User: What is the target?

Expert: It is an archaeal protein containing a Mut7-C RNase domain, and the sequence used may be only one domain of it.

User: The binder is a 64-residue minibinder, and these are the sequences.

Target: MKFLVDHMLGKLAKYLRFMGYDTYYPDGQLSDNTLIKIAREEERIIITRDKELARRSNGFLVKSDNYEKQLREVIENFNLNTDNLLSRCSVCNEPLVPVKKEDVKDKVPVYVYEHNNEFYMCPKCRRIYWYGTHTERIERKIKRITEELYEDRREGEK

Starting binder: GEEEMYYLIRNSPDFRQFLLKSPKFRESLKDMGMSPEDFLKEVEKMTEDQLRNFVFYTFMWPNL

Computed backbone of the complex, before any changes:
């Protein structure tokens, strides 16, 4: 399942990428016709706050202006999972690949190198990723939202 | 942006001291296992790639 996120929803796009979903995010404002063309050609679901764009593209209209609530709306509507959490570059939208620790010695700060054994790289921008406190916070936020949706579904079934 | 932050950290001891006054910056250092003293000692020794990944992890990633 692939997404195209409107230029106004940049933080939502990055969080969908954190969840491992292929998410196109334009660098600037593109016309609605251009967005629809890209989404059709690449088989992407448009996510937008624009009612007319959502209608024209048969896309998904997010209602909230808060990115966490928007993410909740998308997860619920598309039944997204966390199986590929943190597997994709938030900047380039490319899948991350593992790299050998010895190959990153000169590419990360010495303390990061000494305190981590697993490293990943974006093959496009070559940024190095490692697990730390703020990736843990992102992971915890996403898992909290999915757990809340699971709990709400259970309560609604009672 | 990222390039401006890069330049300032590389070239300005005063900017490094300014950053150390920020609780948010100190938390990012702690996340990387660095004390303020470690930062001041290591930043002068960082390669271009090391500093680029430090800047990204410290300033770009937490604000995503």
């Amino acid at each position: 399942m692939k997404f195209l996120v409107d230029h106004m929803l940049g933080k939502l796009a990055k969080y969908l990428r954190f969840m491992g979903y292929d998410t196109y995010y334009p660098d600037g404002q593109l016309s609605d016709n251009t967005l629809i063309k890209i989404a059709r050609e690449e088989e992407r679901i448009i996510i937008t706050r624009d009612k007319e764009l959502a209608r024209r593209s048969n896309g998904f209209l997010v209602k909230s202006d808060n990115y966490e609530k928007q993410l909740r709306e998308v997860i619920e509507n598309f039944n997204l999972n966390t199986d590929n959490l943190l597997s994709r570059c938030s900047v380039c939208n490319e899948p991350l690949v593992p790299v050998k620790k010895e190959d990153v010695k000169d590419k990360v700060p010495v303390y990061v190198y000494e305190h981590n054994n697993e490293f990943y790289m974006c093959p496009k921008c070559r940024r190095i990723y490692w697990y730390g406190t703020h990736t843990e916070r992102i992971e915890r936020k996403i898992k909290r939202i999915t757990e809340e949706l699971y709990e709400d579904r259970r309560e609604g079934e009672k | 942006g990222e390039e401006e932050m890069y330049y300032l950290i590389r070239n300005s001891p005063d900017f490094r001291q300014f950053l150390l006054k920020s609780p948010k910056f100190r938390e990012s250092l702690k996340d990387m296992g660095m004390s303020p003293e470690d930062f001041l000692k290591e930043v002068e020794k960082m390669t271009e790639d090391q500093l680029r990944n430090f800047v990204f992890y410290t300033f770009m990633w937490p604000n995503l």

Where does it sit?

Expert: It lies across the target's loop around Asp106 to Pro109, the strand from Arg127 to Tyr129, and helices carrying Phe18 and His134. The binder uses mainly its fifth helix and its tail, with help from earlier helices. All structures here are models, and the outcomes are computed from them rather than measured.

User: The binder's Asn53 hydrogen-bonds to the target backbone at Lys107 and Ile128 and rests against Ile128. What does asparagine 53 to tyrosine do?

Expert: It greatly underperforms the starting design in silico. No reliable pose emerges, perhaps because the ring is too bulky for this spot between loop and strand.

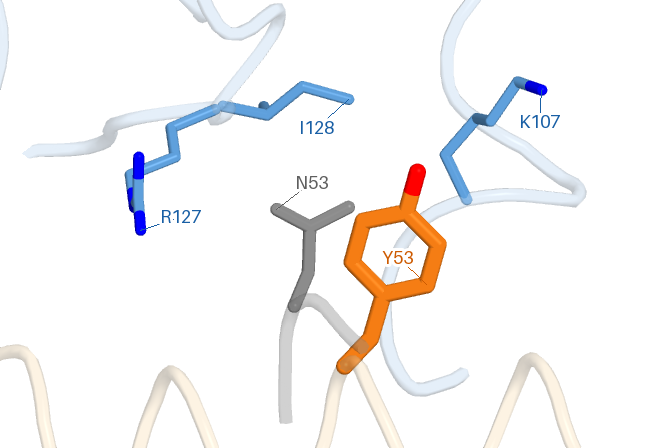
Asparagine 53 to tyrosine near the target's Lys107 and Ile128, with the old side chain gray, the new one orange and target residues blue. Each close-up shows one of several predicted models, with close polar atoms joined by dashes; the text follows the consensus of the predictions, so the two can differ.

User: What about asparagine 53 to aspartate with tryptophan 61 to glutamine? Trp61 lies against the target's Phe18, Tyr129, His134, Thr135 and Ile138.

Expert: The modelled interaction gets much weaker, and the placement is uncertain. Aspartate cannot donate hydrogen bonds as asparagine does, and glutamine offers less nonpolar surface, so either could be responsible.

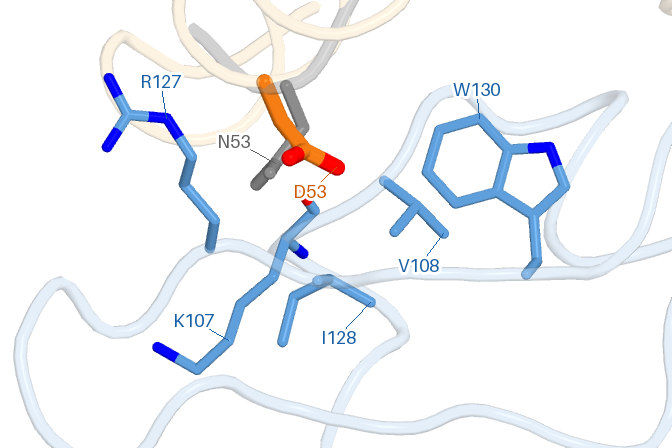
Asparagine 53 to aspartate near the target's Lys107 and Ile128, with the variant laid onto the earlier pose.

User: And glutamine 50 to glutamate? Gln50 touches the target's Asp106, Lys107 and Val108 and hydrogen-bonds to the backbone of Lys105 and Val108.

Expert: It is predicted to bind more weakly, with no dependable pose. Swapping a hydrogen-bond donor for a negative charge probably suits neither the backbone carbonyls nor Asp106.

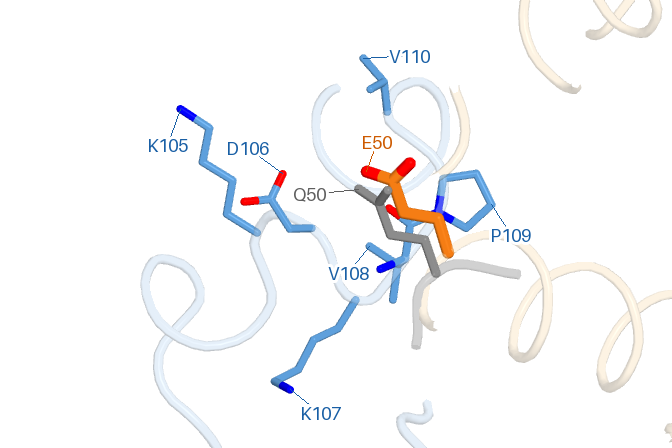
Glutamine 50 to glutamate beside the target's Lys105 to Val110.

User: What about methionine 32 to tyrosine with asparagine 63 to aspartate? Met32 touches the target's Val112, and Asn63 only grazes its Lys11.

Expert: This variant outperforms the start by a wide margin in silico and becomes the running best, carrying both edits forward. Tyr32 spreads over the target's Pro109, Val112 and Trp130, and Asp63 forms a salt bridge with its Arg137. Broader packing and charge pairing may both help, but the binder also shifts, so the credit cannot be divided.

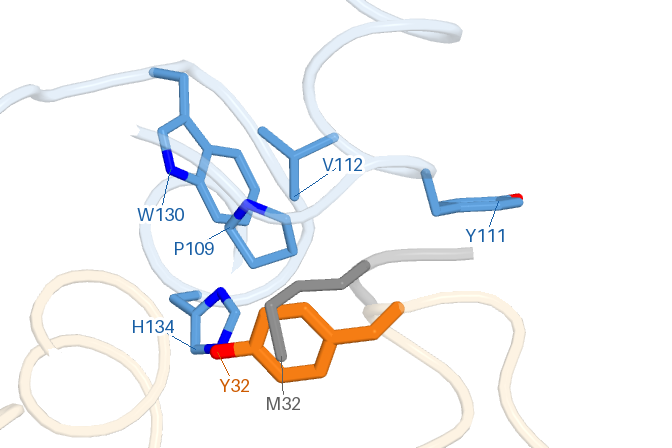
Methionine 32 to tyrosine near the target's Pro109, Val112 and Trp130.

User: How does glutamate 2 to asparagine fare with aspartate 63 to glutamate? The old residues form salt bridges with the target's Arg127 and Arg137, respectively.

Expert: Predicted binding is much weaker than for the running best, and the model settles on no clear pose. The lost charge at 2 or the longer acid at 63 could explain it.

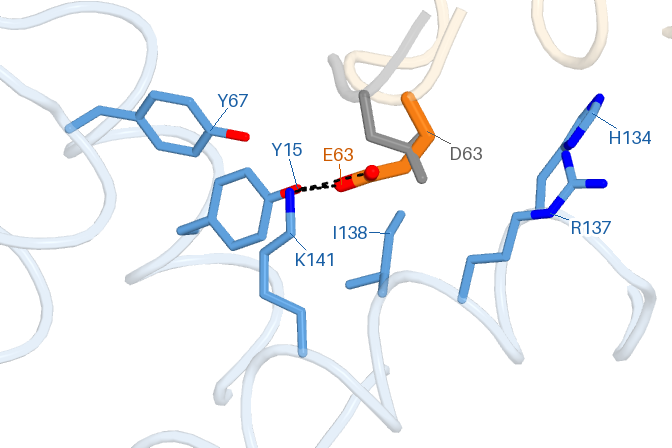
Aspartate 63 to glutamate near the target's Arg137 and Lys141.

User: And glutamine 50 to threonine? Gln50 now lies along the target's Asp106 to Val108, hydrogen-bonding to the Val108 backbone.

Expert: The modelled interaction gets stronger, and Thr50 joins the running best. It hydrogen-bonds to the target backbone at Asp106, Lys107 and Val108 and nestles against Val108 and Pro109. A short side chain likely lets the helix fit this loop closely. The binder's Tyr57 also gains a hydrogen bond to the target's Ile128 backbone.

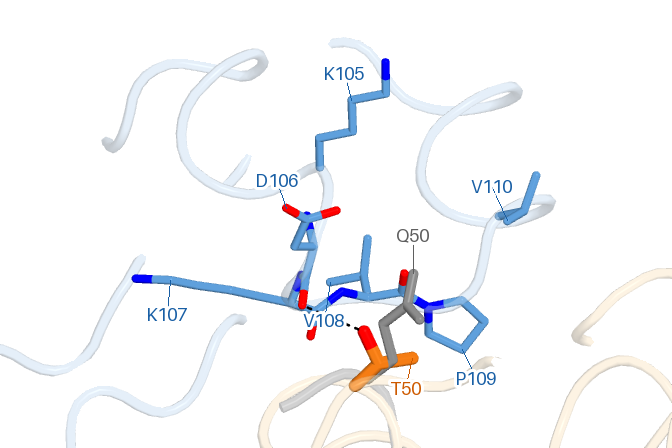
Glutamine 50 to threonine beside the target's Asp106 to Pro109.

User: What does asparagine 53 to glutamine do? Asn53 hydrogen-bonds to the target's Lys107 backbone.

Expert: It underperforms the running best in silico. Gln53 reaches the target's Ile128 instead, touching it and bonding to its backbone, while the binder's Trp61 loses a hydrogen bond to the target's His134. The extra length may disturb how the tail sits.

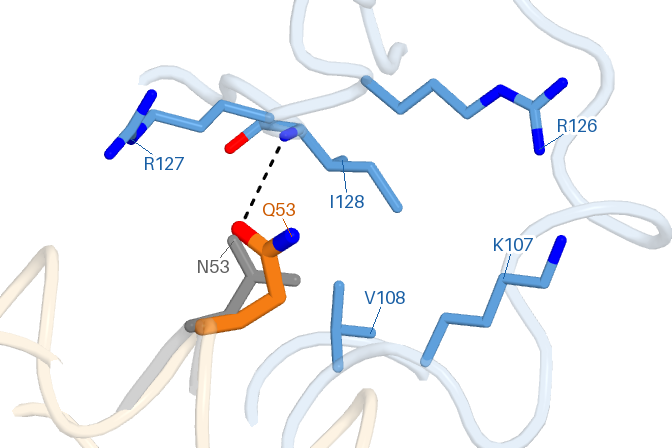
Asparagine 53 to glutamine near the target's Lys107 and Ile128.

User: What about threonine 50 to arginine with leucine 64 to alanine? Thr50 holds the target's Asp106 to Pro109 loop, and Leu64 leans on its Arg137 and Ile138.

Expert: The variant is predicted to bind much more weakly. Arg50 bonds to the target backbone at Lys105 and Val108 but no longer at Asp106 or Lys107, and Ala64 keeps no lasting contact. The binder's Asp63 gains the target's Tyr67 and Lys141, which apparently does not compensate.

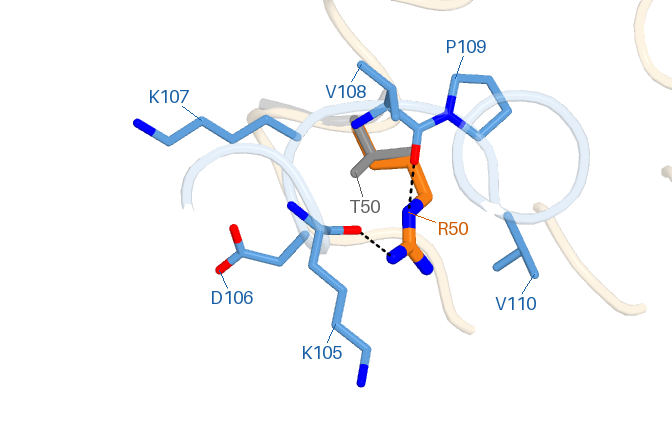
Threonine 50 to arginine beside the target's Lys105 to Val110.

User: And threonine 50 to glutamate with tryptophan 61 to tyrosine? Thr50 holds that same loop, while Trp61 touches the target's Phe18, Tyr129, His134 and Ile138 and bonds to the His134 backbone.

Expert: In silico, it underperforms badly. Glu50 brings negative charge close to the target's Asp106, and Tyr61 keeps much of the packing but loses His134. Both changes plausibly cost something.

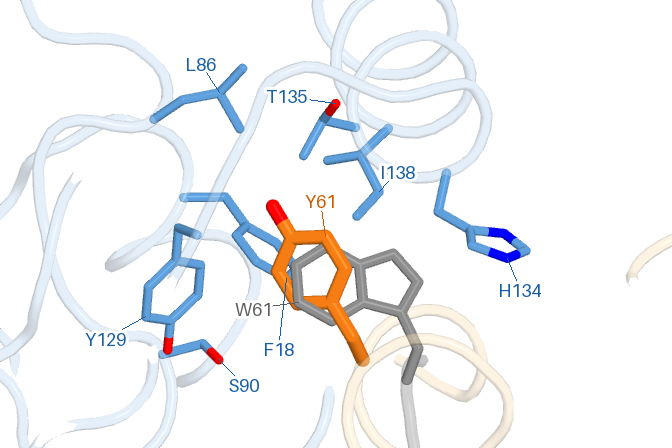
Tryptophan 61 to tyrosine among the target's Phe18, Tyr129, His134 and Ile138.

User: What about aspartate 31 to phenylalanine with tyrosine 57 to isoleucine? Asp31 hydrogen-bonds to the target's Thr133, and Tyr57 lies on its Trp130 and His134 and bonds to the Ile128 backbone.

Expert: Predicted binding is about the same, so the running best stays. Phe31 rests on the target's Thr133 and Arg137, and Ile57 still covers Trp130 and His134. New packing may offset the lost hydrogen bonds.

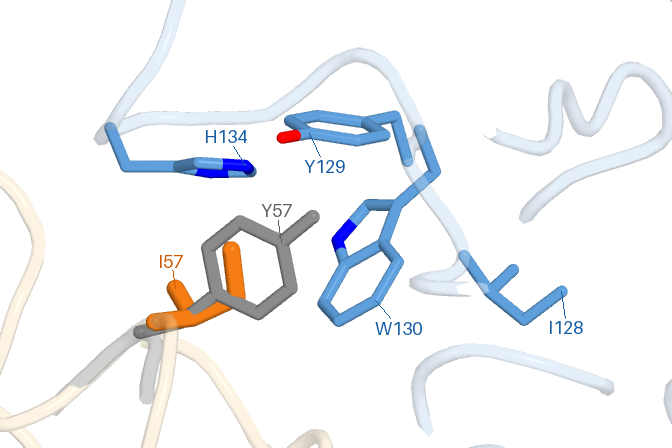
Tyrosine 57 to isoleucine near the target's Ile128, Trp130 and His134.

User: What does threonine 50 to arginine do alone, replacing Thr50's contacts with the target's Asp106 to Pro109?

Expert: The modelled interaction gets far weaker, with no trustworthy pose. This edit is therefore damaging even without Ala64. Since glutamate also fares poorly here, a long, charged side chain of either sign seems to fit badly.

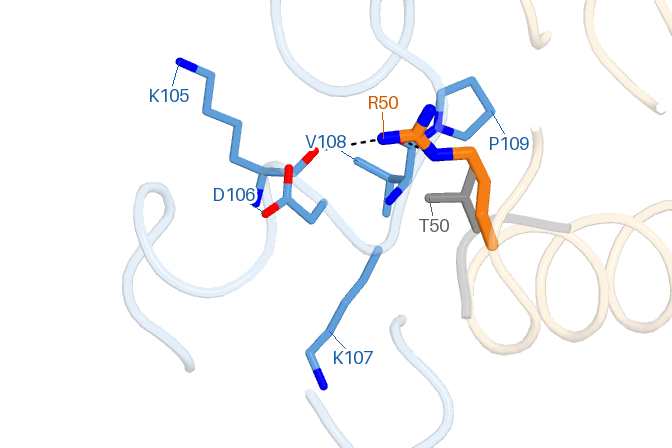
Threonine 50 to arginine beside the target's Lys105 to Pro109.

User: And asparagine 53 to glutamate with tyrosine 57 to phenylalanine? Asn53 bonds to the target's Lys107 backbone, and Tyr57 contacts its Ile128, Trp130 and His134.

Expert: This pair is expected to bind much more weakly, and its position is unresolved. An acid facing backbone carbonyls is a plausible cause, though the missing hydroxyl at 57 may contribute.

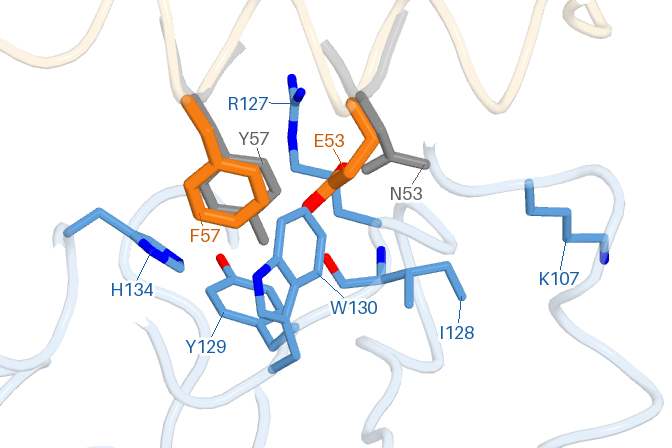
Asparagine 53 to glutamate and tyrosine 57 to phenylalanine near the target's Lys107, Ile128 and Trp130, with the variant laid onto the earlier pose.

User: Phe56 rests on the target's Val91 and Arg127. What about phenylalanine 56 to aspartate?

Expert: It underperforms heavily in silico, and no convincing pose is found. Although aspartate could in principle pair with arginine, this spot appears to need nonpolar cover.

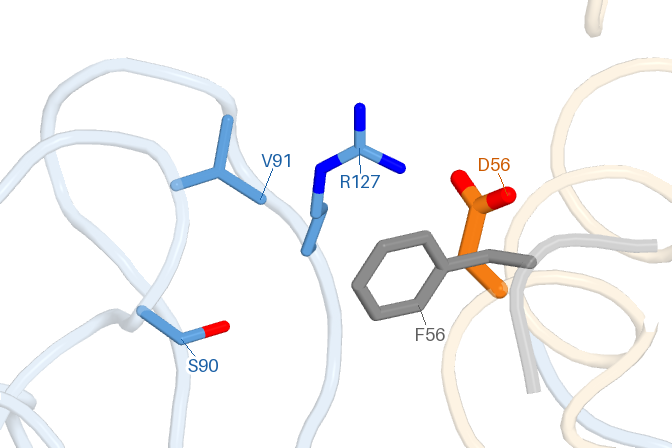
Phenylalanine 56 to aspartate near the target's Val91 and Arg127, with the variant laid onto the earlier pose.

User: And proline 62 to tryptophan? Pro62 touches the target's Phe18.

Expert: Modelled binding becomes much weaker. Trp62 finds no stable contact, and the binder's Tyr57 and Trp61 lose their hydrogen bonds to the target backbone. Proline's rigidity may help hold the tail in place.

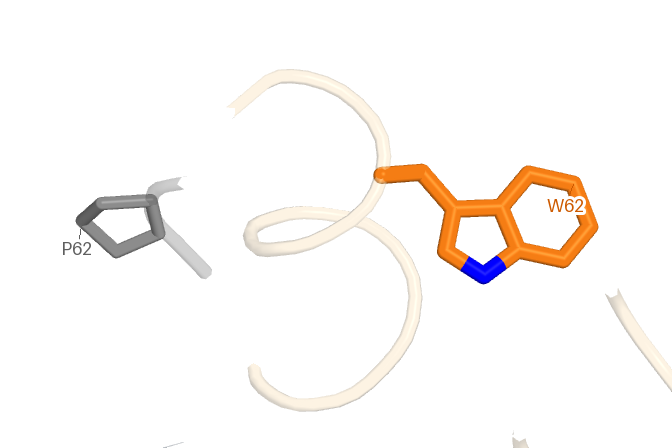
Proline 62 to tryptophan, with the old binder laid onto the new pose and no target residue near enough to draw.

User: What about tryptophan 61 to histidine? Trp61 sits among the target's Phe18, Tyr129, His134 and Ile138.

Expert: The variant is predicted to bind far more weakly. His61 touches only Phe18 and His134 and lacks the backbone hydrogen bond. The smaller, more polar ring probably leaves this pocket underfilled.

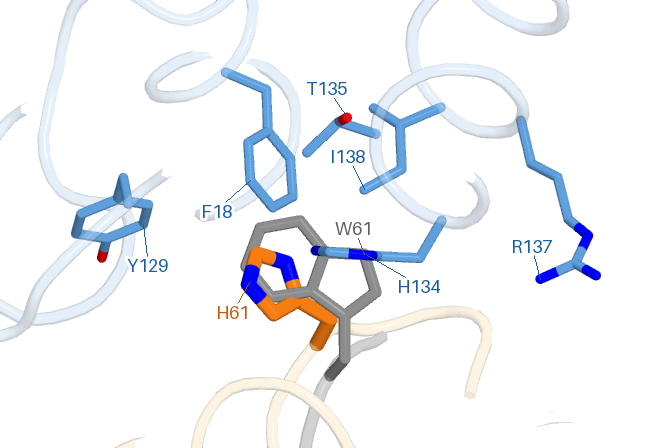
Tryptophan 61 to histidine among the target's Phe18, Tyr129, His134 and Ile138.

User: And glycine 33 to arginine with asparagine 53 to glutamine? Gly33 just brushes the target's Tyr111, and Asn53 bonds to its Lys107 backbone.

Expert: Together they greatly underperform in silico. Arg33 touches the target's His115, and Gln53 reaches its Ile128 and Trp130, but the binder's Tyr32, Tyr57 and Trp61 each lose a contact. Gln53 alone costs less, so replacing the flexible loop glycine probably adds harm.

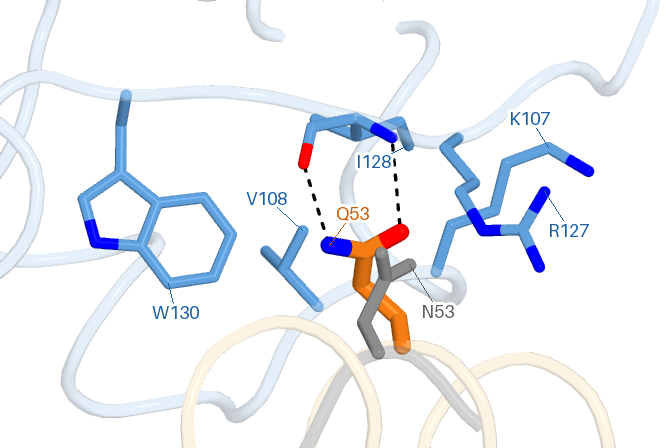
Asparagine 53 to glutamine near the target's Lys107, Ile128 and Trp130.

User: What about asparagine 53 to glutamine with leucine 64 to alanine? Asn53 has that Lys107 bond, and Leu64 lies on the target's Arg137 and Ile138.

Expert: This variant is predicted to bind more tightly, and both edits enter the running best. Gln53 touches the target's Ile128 and bonds to its backbone, while Ala64 makes no lasting contact. The binder's Asp63 gains a salt bridge to the target's Lys11 and hydrogen bonds to its Tyr15 and Tyr67. Because Gln53 alone underperforms, Ala64 makes the difference in this pairing, perhaps by freeing the tail to place Asp63.

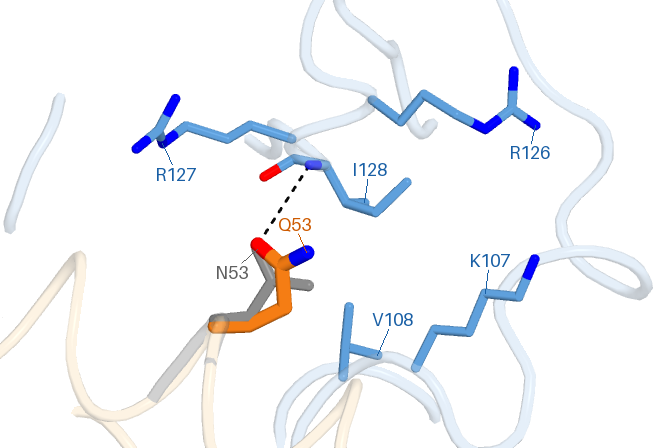
Asparagine 53 to glutamine near the target's Lys107, Arg127 and Ile128.

User: And tryptophan 61 to methionine with aspartate 63 to asparagine? Trp61 fills the target's pocket between Phe18 and Ile138, and Asp63 engages its Lys11, Lys141, Tyr15 and Tyr67.

Expert: The modelled interaction gets much weaker. Met61 keeps only Phe18, and Asn63 merely skims Tyr15, Tyr67 and Lys141. Lost packing and lost charge probably both count.

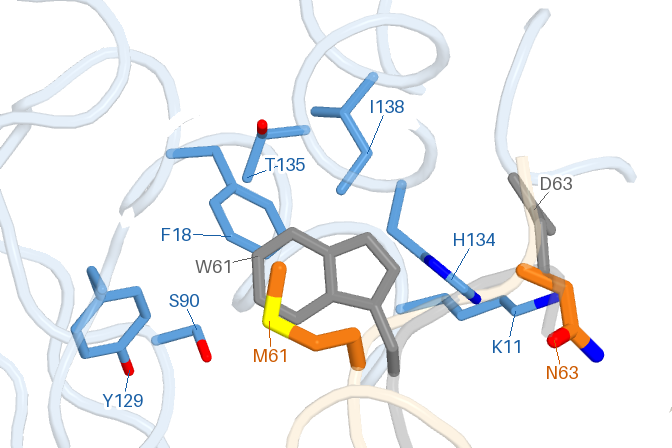
Tryptophan 61 to methionine and aspartate 63 to asparagine near the target's Lys11, Phe18 and His134.

User: What about glutamine 53 to asparagine with tyrosine 57 to valine? Both old residues bond to the target's Ile128 backbone, and Tyr57 also covers its Trp130 and His134.

Expert: In silico, the pair falls far below the running best. Asn53 keeps the Ile128 contacts, while Val57 touches the target's Tyr129, Trp130 and His134 without the hydrogen bond. The binder shifts, and its Thr47 leaves the target's Asp106. Valine may be too small, but the edits cannot be separated.

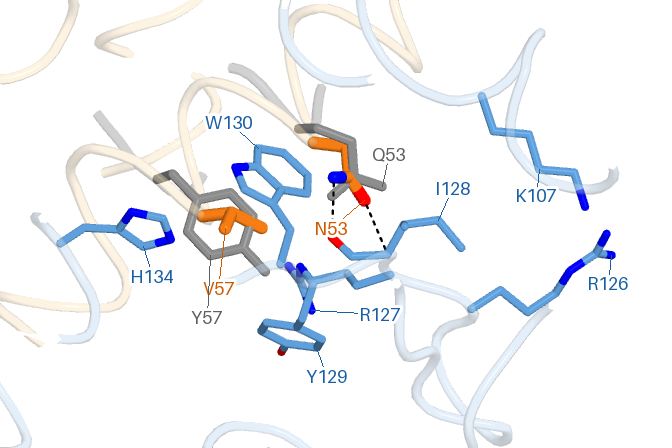
Glutamine 53 to asparagine and tyrosine 57 to valine near the target's Ile128, Trp130 and His134.

User: Which design is best overall?

Expert: The one carrying Tyr32, Thr50, Gln53, Asp63 and Ala64. It is predicted to bind much more tightly than the start, with a confidently modelled interface.

Final binder: GEEEMYYLIRNSPDFRQFLLKSPKFRESLKDYGMSPEDFLKEVEKMTEDTLRQFVFYTFMWPDA

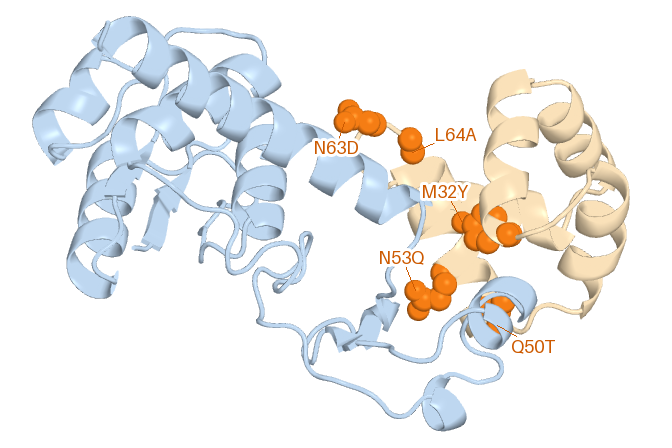
The whole final complex, with the target pale blue, the binder pale orange and side chains that differ from the start as orange spheres.

User: So what does this target want from a binder?

Expert: Along the binder's fifth helix, the predictions favor a small, neutral threonine at 50 against the target's Asp106 to Pro109 loop, and an amide at 53, with glutamine preferred only alongside Ala64. They favor Phe56 over the target's Val91 and Arg127, and a sizeable residue at 57 over its Trp130 and His134, where isoleucine holds level when paired with Phe31.

In the tail, they favor Trp61 in the pocket lined by the target's Phe18, Tyr129, His134 and Ile138, followed by Pro62 and an aspartate at 63 facing the target's lysines and tyrosines. Binder Tyr32 on the target's Pro109 and Val112, and binder Glu2 paired with its Arg127, complete the picture, though neither is tested alone.

The predictions disfavor long, charged residues at 50, tyrosine at 53, aspartate at 56, histidine at 61 and tryptophan at 62. Acids at 53 and other smaller residues at 61 also look unfavorable, although they appear only alongside other edits.